# A minibinder against the methyltransferase UbiE

A tyrosine on one strand of the target lay at the meeting point of a strand and a helix of the binder, and both packed against it. The target was the ubiquinone/menaquinone biosynthesis C-methyltransferase UbiE from Eubacteriales, and the binder was an 81-residue miniprotein. All structures and effects on binding described here were computed, not measured, and may be mistaken.

Target sequence: MRDVVKKYYNENVLSELNRLSNPYNNIEFQTTLHMIDKYFKNTGKVLDLGCGPGRYSIELLKKGYNVTLYDISNEELKFAKSNIEDLNLKADEYICGDCTDLSMFDDNSFDVVLLMGPMYHITDDELRLDVLKNIKRILKDNGFAMIAYLNGLGIIKSSIHECSFE

Starting binder: MKVIILDGEEPDEDGKIPLKFAPQLSPDGKIARAIIIFQNNKDTPAEEVAKAILKYIKNPEFLVKLFEEKLEKGDYEIIEV

Predicted structure:
């Protein structure tokens, strides 16, 4: 377990909430929800790796998925659980762990795996490969993974400015 | 606020792992991050899948061209948030 990452998220829960209310974070959220609606067409079993306060887990629970929340920060998981219970929703499991260790999960267990944050913090290519191989391992045949990664895409053309990103 | 929604697919020239991609656009026109969407196939080796995904994480310039082409063609949605 990477203690520095665990400490950061435990100590910065309030800062993460402020980040999520930011207009830029709403762009991330809405884009991700749109892709979930487009590609995830069945209910089933979901693993939310690096779930944070549970914002994607909550939306999937509302759609009728069975969701396991996984995060390195026990404080994030406590907050996610509180958020979920306040909405009268129920997750399958809350697991505190490092996403570089998925050995507790059986092969072909999940219909959906989300990795919507941890890849930003894993900079070692061999660790990245190990995580990705294990995500494939635990996915069912025809299951979906959705993986967010850090930008390097550069500037998109000026037609974006016509949309007013204020 | 308006958000541009688009996705695209890498051409499968060699029967390689098909991946779908969606940009998450910052308000200043820079891409803050992207999403890779992978549908599992039990017959594809995990090492090949992982390497394919890592390739695009490390070399995103192919995706910039794809997204620019879609924007030029009007192949996207706009949603109000």

That tyrosine was Y149. Binder residues 34 to 40 ran along the target strand that carried it, pairing backbone to backbone with Y149, I147 and A145. The binder's first helix lay against target residues D125 to K136, while its N-terminal strand and nearby loops covered the helical stretch from P23 to Y39. Each mutant was compared with the parent, meaning the best design up to that point.

## The paired strand and the first helix

The R33Q variant was predicted to bind the target about as well as the parent. Binder R33, at the start of the paired strand, had formed a salt bridge with target E28 and packed against Y120 and A148. Glutamine gave up the salt bridge and the A148 contact but hydrogen-bonded to both E28 and Y120. A neutral polar side chain could apparently stand in for the charge, and the parent was left unchanged.

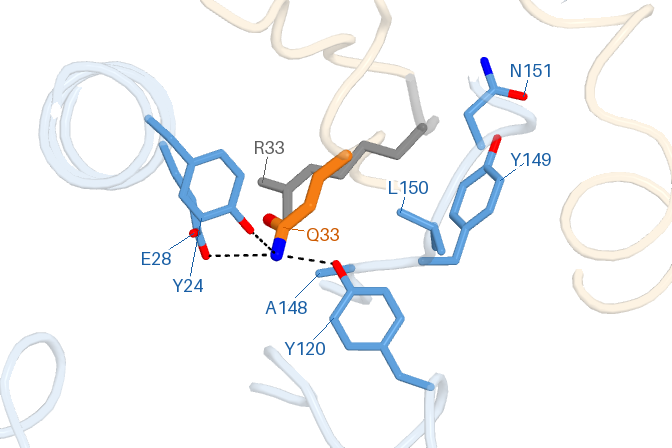
R33Q near target E28, Y120 and A148, with the old side chain in gray, the new one in orange and target residues in blue. The close-ups each come from a single predicted structure, whose polar contacts are dashed; the text goes by what most predictions agree on, which may be fewer bonds.

For I53F, the computed effect on binding was unfavorable. In the binder's first helix, isoleucine had packed against target L132 and I147, and phenylalanine touched the same residues. The contacts did not explain the loss, although a rigid ring may have fitted poorly between these aliphatic side chains. I53 was retained.

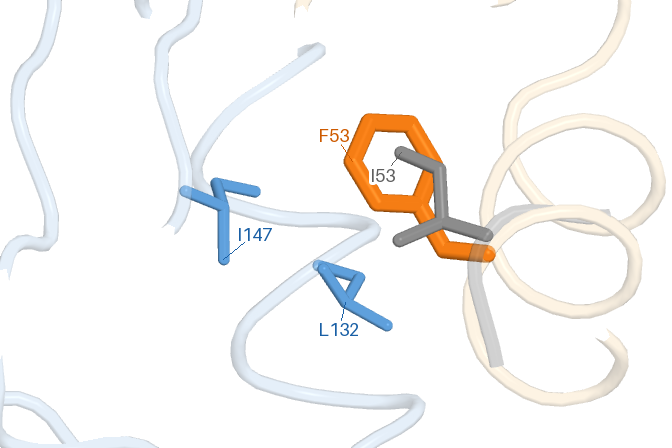
I53F with target L132 and I147.

Introducing N40T led to looser predicted binding. At the far end of the paired strand, binder N40 had hydrogen-bonded to target K136 and to the backbone of L139 and K140. Threonine kept the strand pairing and bonded to the backbone of K140, N142 and G143, but lost the bonds to K136 and L139. The longer amide of asparagine probably suited this turn of the target better, and it stayed.

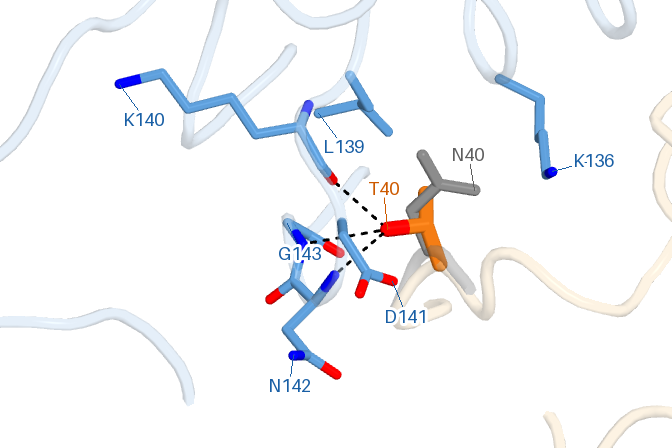
N40T with target K136 and the segment from L139 to G143.

The A50I mutant was expected to bind more weakly than the parent. Alanine and isoleucine both packed against target L129 and L132, but the mutant lost neighboring contacts along the binder helix, between I53 and target I147 and between L54 and target L129. This suggested that the larger, branched side chain held the helix away from the target. A50 was kept.

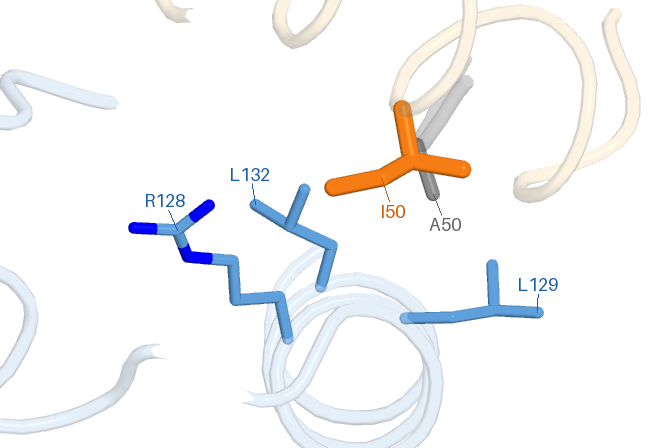
A50I with target R128, L129 and L132, the old binder superimposed on the new pose.

## Binder loops and the surroundings of Y149

The P27F+I31L+P60M+E77R variant was modelled as a worse binder and was dropped. Binder P27 had packed against target Y24, I27 and F165, whereas phenylalanine found no stable partner. I31 had packed against target L153 and I156 and paired with the backbone of G154, but leucine only grazed I155. The mutation at loop position 60 exchanged contacts with target G152 and L153 for one with Y149, and the one at 77 removed a marginal contact with H34. The losses at 27 and 31 were plausible causes, but none of the mutations was tested alone.

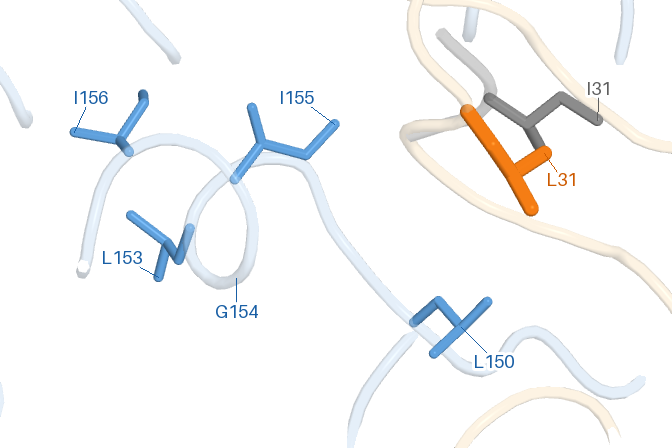
I31L with target L150 and L153 to I156.

I57M had a favorable effect on predicted binding. Near the end of the binder's first helix, methionine packed against target M119 and Y149, just as isoleucine had, so the contacts alone did not account for the gain. Its unbranched, flexible chain may have settled more easily between the target's methionine and aromatic ring. This mutant became the parent.

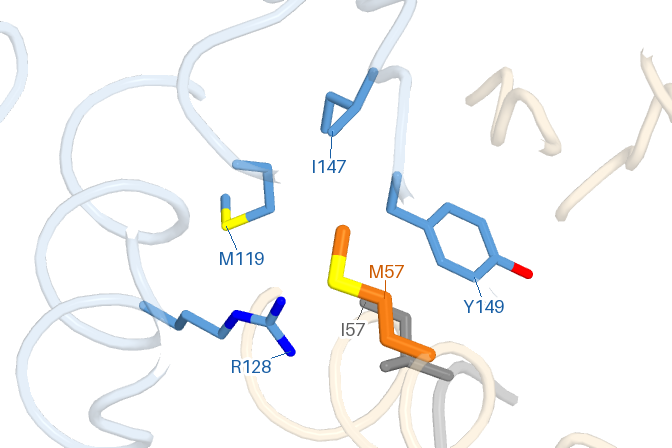
I57M with target M119, R128, I147 and Y149.

With Q24F, the prediction was for looser binding. Q24, in a binder loop, had packed against target E28 and T31 and hydrogen-bonded to the E28 backbone. Phenylalanine packed against I27 and T31 instead, and binder I35 lost its contact with target T32. In this background, the ring apparently did not make up for the lost contacts with E28, and the mutation was not adopted.

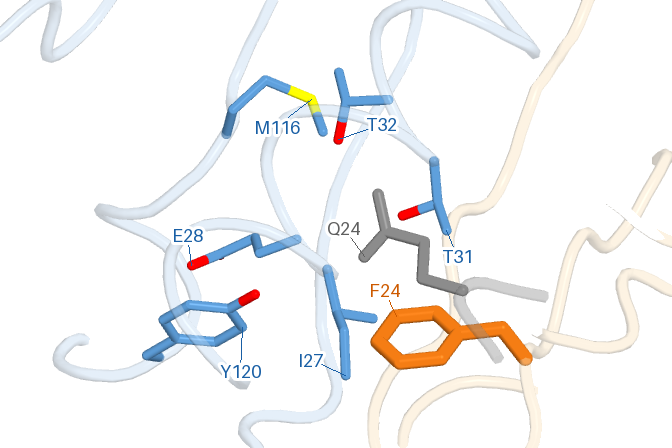
Q24F with target I27, E28, T31 and T32.

The M57Q mutant was computed to bind more weakly than the parent. Glutamine, close to methionine in length, still packed against target Y149 but no longer against M119. This implied that the position needed nonpolar character as well as reach. M57 remained.

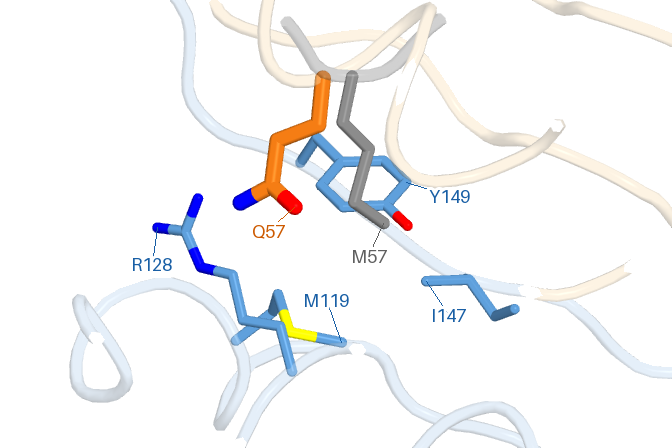
M57Q with target M119, R128, I147 and Y149.

## Charged residues around the interface

The D7I variant was predicted to bind the target less well. D7, in the loop after the binder's first strand, had formed a salt bridge with target K38 and a hydrogen bond with Y39 while packing against M35. Isoleucine preserved only the M35 contact. The loss of both polar interactions was the likely cause, and aspartate was retained.

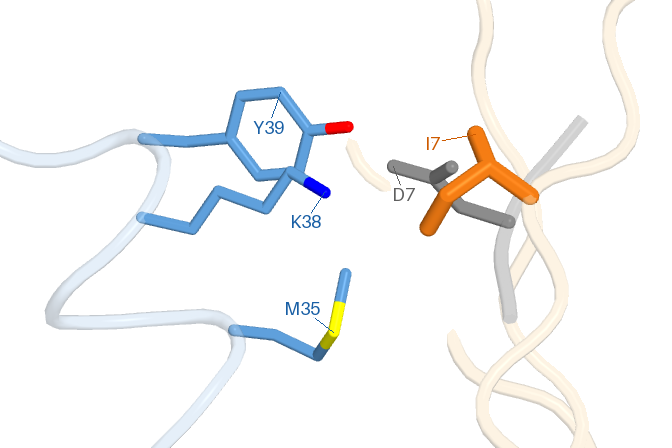
D7I with target M35, K38 and Y39.

For M57E, the modelled effect on binding was unfavorable. Glutamate formed a new salt bridge with target R128 and still touched Y149, but, like glutamine, it lost M119. Both polar replacements thus suggested that nonpolar packing against M119 mattered, and that a nearby charge pair could not replace it. The parent kept M57.

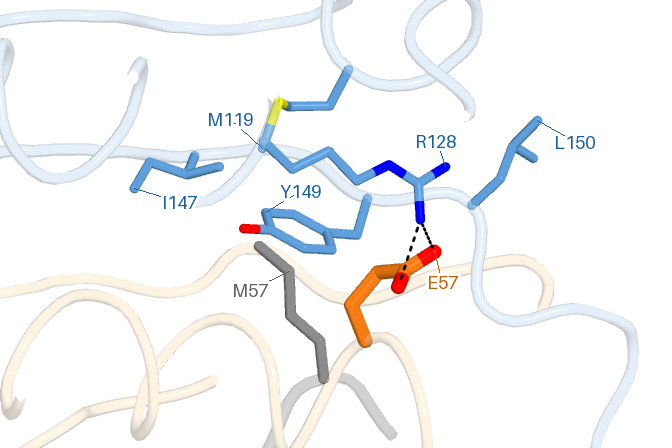
M57E with target M119, R128 and Y149.

Introducing L6E loosened predicted binding. Binder L6, in the same loop as D7, had made only faint contact with target M35, and glutamate made no lasting contact at all. The binder shifted on the target, and its R33 no longer packed against Y120. Leucine may have helped to shape the binder itself, a role that a charged side chain would fill poorly. It was left in place.

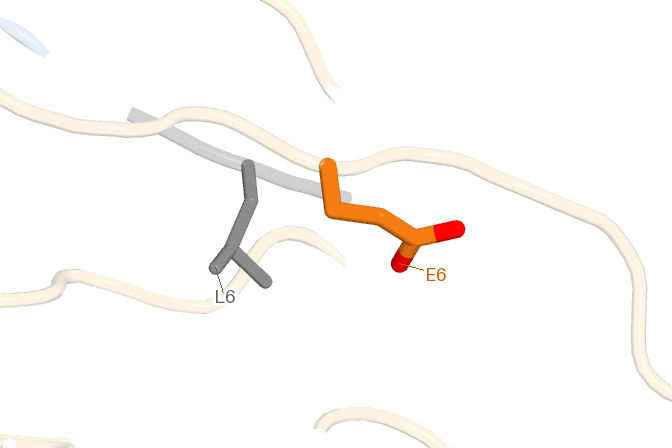
L6E, with no target residue close enough to be drawn.

The D7Y mutant was expected to bind far more weakly than the parent and was discarded. Tyrosine packed against target M35 and K38 and hydrogen-bonded to H34, but the salt bridge with K38 and the bond to Y39 were gone. Isoleucine had lost the same interactions, which pointed to a preference for a short, acidic side chain. The bulk of the ring may have added to the penalty.

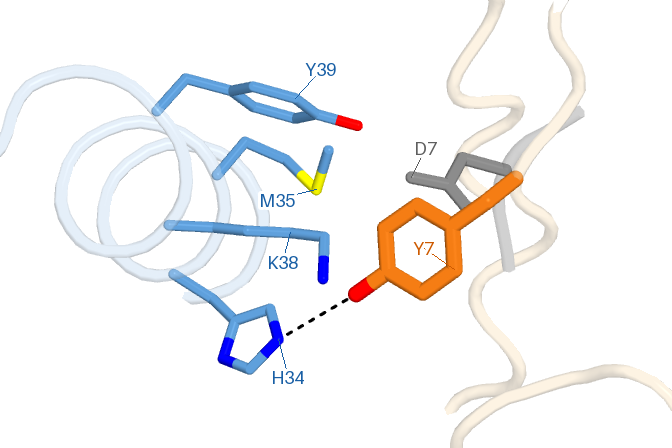
D7Y with target H34, M35, K38 and Y39.

## The target helix around T31 and the binder's first helix

The V3L variant was predicted to bind about as well as the parent. On the binder's first strand, valine had packed against target I27. Leucine kept that contact and also reached Q30, while binder M1 lost touch with target N26. The position seemed to tolerate either aliphatic side chain, and V3 was carried forward.

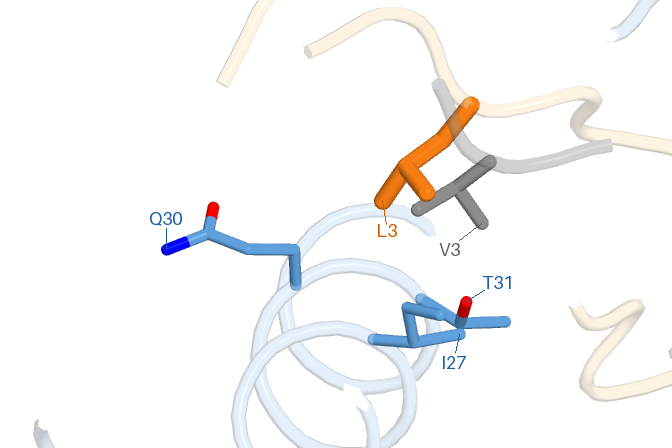
V3L with target I27, Q30 and T31.

Q24F+R33Q+A46D+V81T had a favorable computed effect on binding and became the parent. Binder F24 gave up glutamine's hydrogen bond but, in this combination, packed against both target E28 and T31. Q33 lost the salt bridge with E28, hydrogen-bonded to Y120 and packed against Y120 and L150. At the start of the binder's first helix, A46 had touched target K133, whereas aspartate formed a salt bridge with K136. At the C terminus, threonine kept valine's contact with target Q30 and added a hydrogen bond to N26.

No single mutation could be credited. On earlier parents, Q24F had been predicted to weaken binding and R33Q to leave it about the same, while A46D and V81T were never tested alone. The gain could have come from the new polar contacts, from the mutations acting together, or from both.

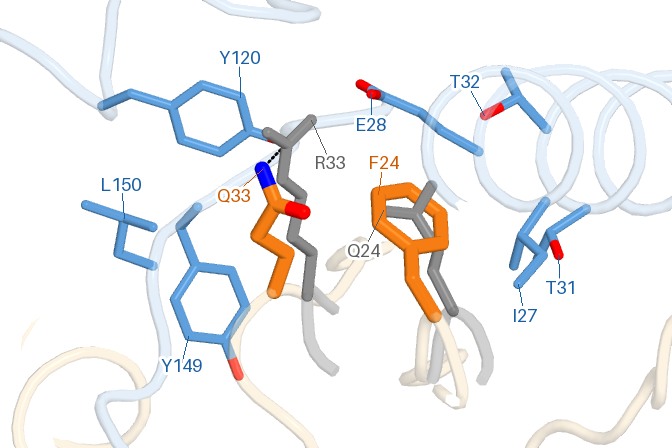
R33Q and Q24F with target E28, T31, Y120 and L150.

With K58R, predicted binding became much looser. At the end of the binder's first helix, lysine had both packed against target D125 and formed a salt bridge with it. Arginine kept the salt bridge but not the packing. Farther away, backbone hydrogen bonds from binder G29 to target I156 and from I31 to N151 disappeared. The local change hardly explained so large a loss, but charge alone was evidently not enough, and K58 stayed.

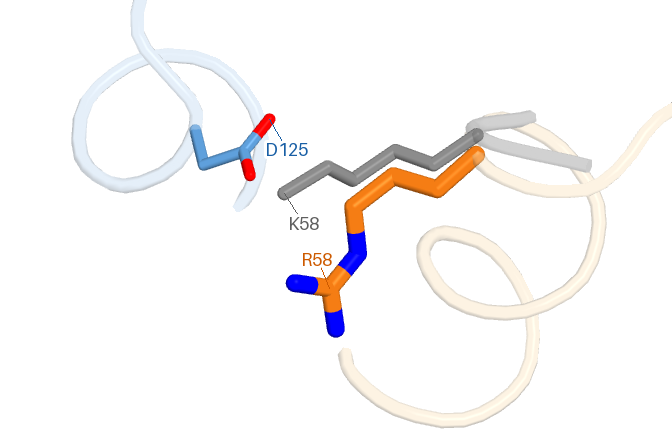
K58R with target D125.

The D43K mutant was modelled as binding far more weakly than the parent and was set aside. Neither side chain made a persistent target contact from this binder loop, so direct contacts offered no explanation. Elsewhere, binder D7 lost its packing against target M35 and its bond to Y39. The charge reversal may have disturbed the loop, or been unfavorable near target lysines such as K136.

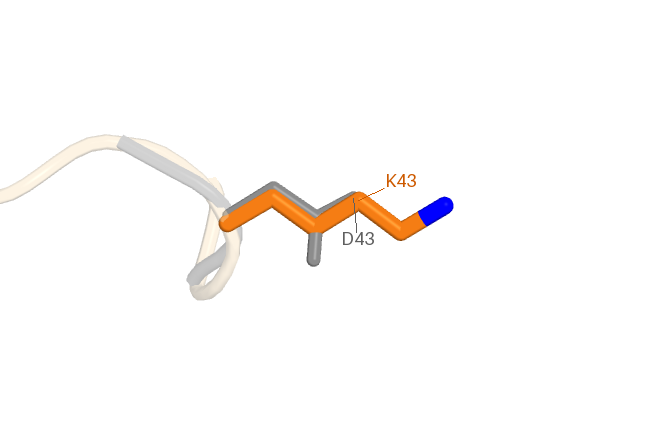
D43K, with no target residue near enough to be shown.

The F24S variant was predicted to bind the target much worse. Serine hydrogen-bonded to target T31 and packed against it, but did not reach E28. The backbone bond between binder G29 and target I156 was also lost. Both unfavorable mutants at position 24 had lost packing against E28, suggesting that a side chain here needed to span E28 and T31. F24 was retained.

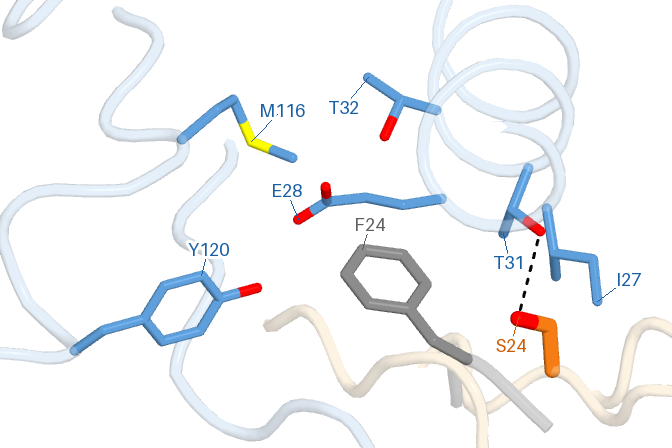
F24S with target I27, E28, T31 and T32.

## The resulting design and the target's preferences

The best design carried Q24F+R33Q+A46D+I57M+V81T. It was predicted to bind better than the starting binder, and its interface was modelled with confidence.

Final binder: MKVIILDGEEPDEDGKIPLKFAPFLSPDGKIAQAIIIFQNNKDTPDEEVAKAILKYMKNPEFLVKLFEEKLEKGDYEIIET

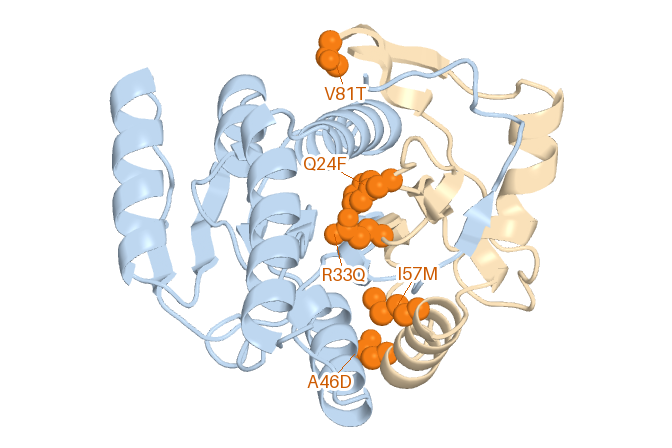
The whole final complex, with the target in pale blue, the binder in pale orange and the side chains that differ from the start as orange spheres.

The predictions favored an interface built on strand pairing between binder residues 34 to 40 and the target, with asparagine at 40 bonding to K136 and the adjacent backbone. Along the binder's first helix, they favored a small residue at 50, isoleucine over phenylalanine at 53, and a flexible, nonpolar methionine at 57 against target M119 and Y149. The preferred charges were aspartate at 7, facing target K38 and Y39, and lysine at 58, facing D125. Phenylalanine at 24 was favored only in the company of Q33, D46 and T81, where it covered target E28 and T31. Positions 3 and 33 tolerated the similar side chains tried.

The predictions argued against extra bulk at 50 and 53, polar residues at 57, loss of the acid at 7, arginine at 58 and serine at 24. They also disfavored glutamate at 6 and lysine at 43, although these positions made little or no contact with the target.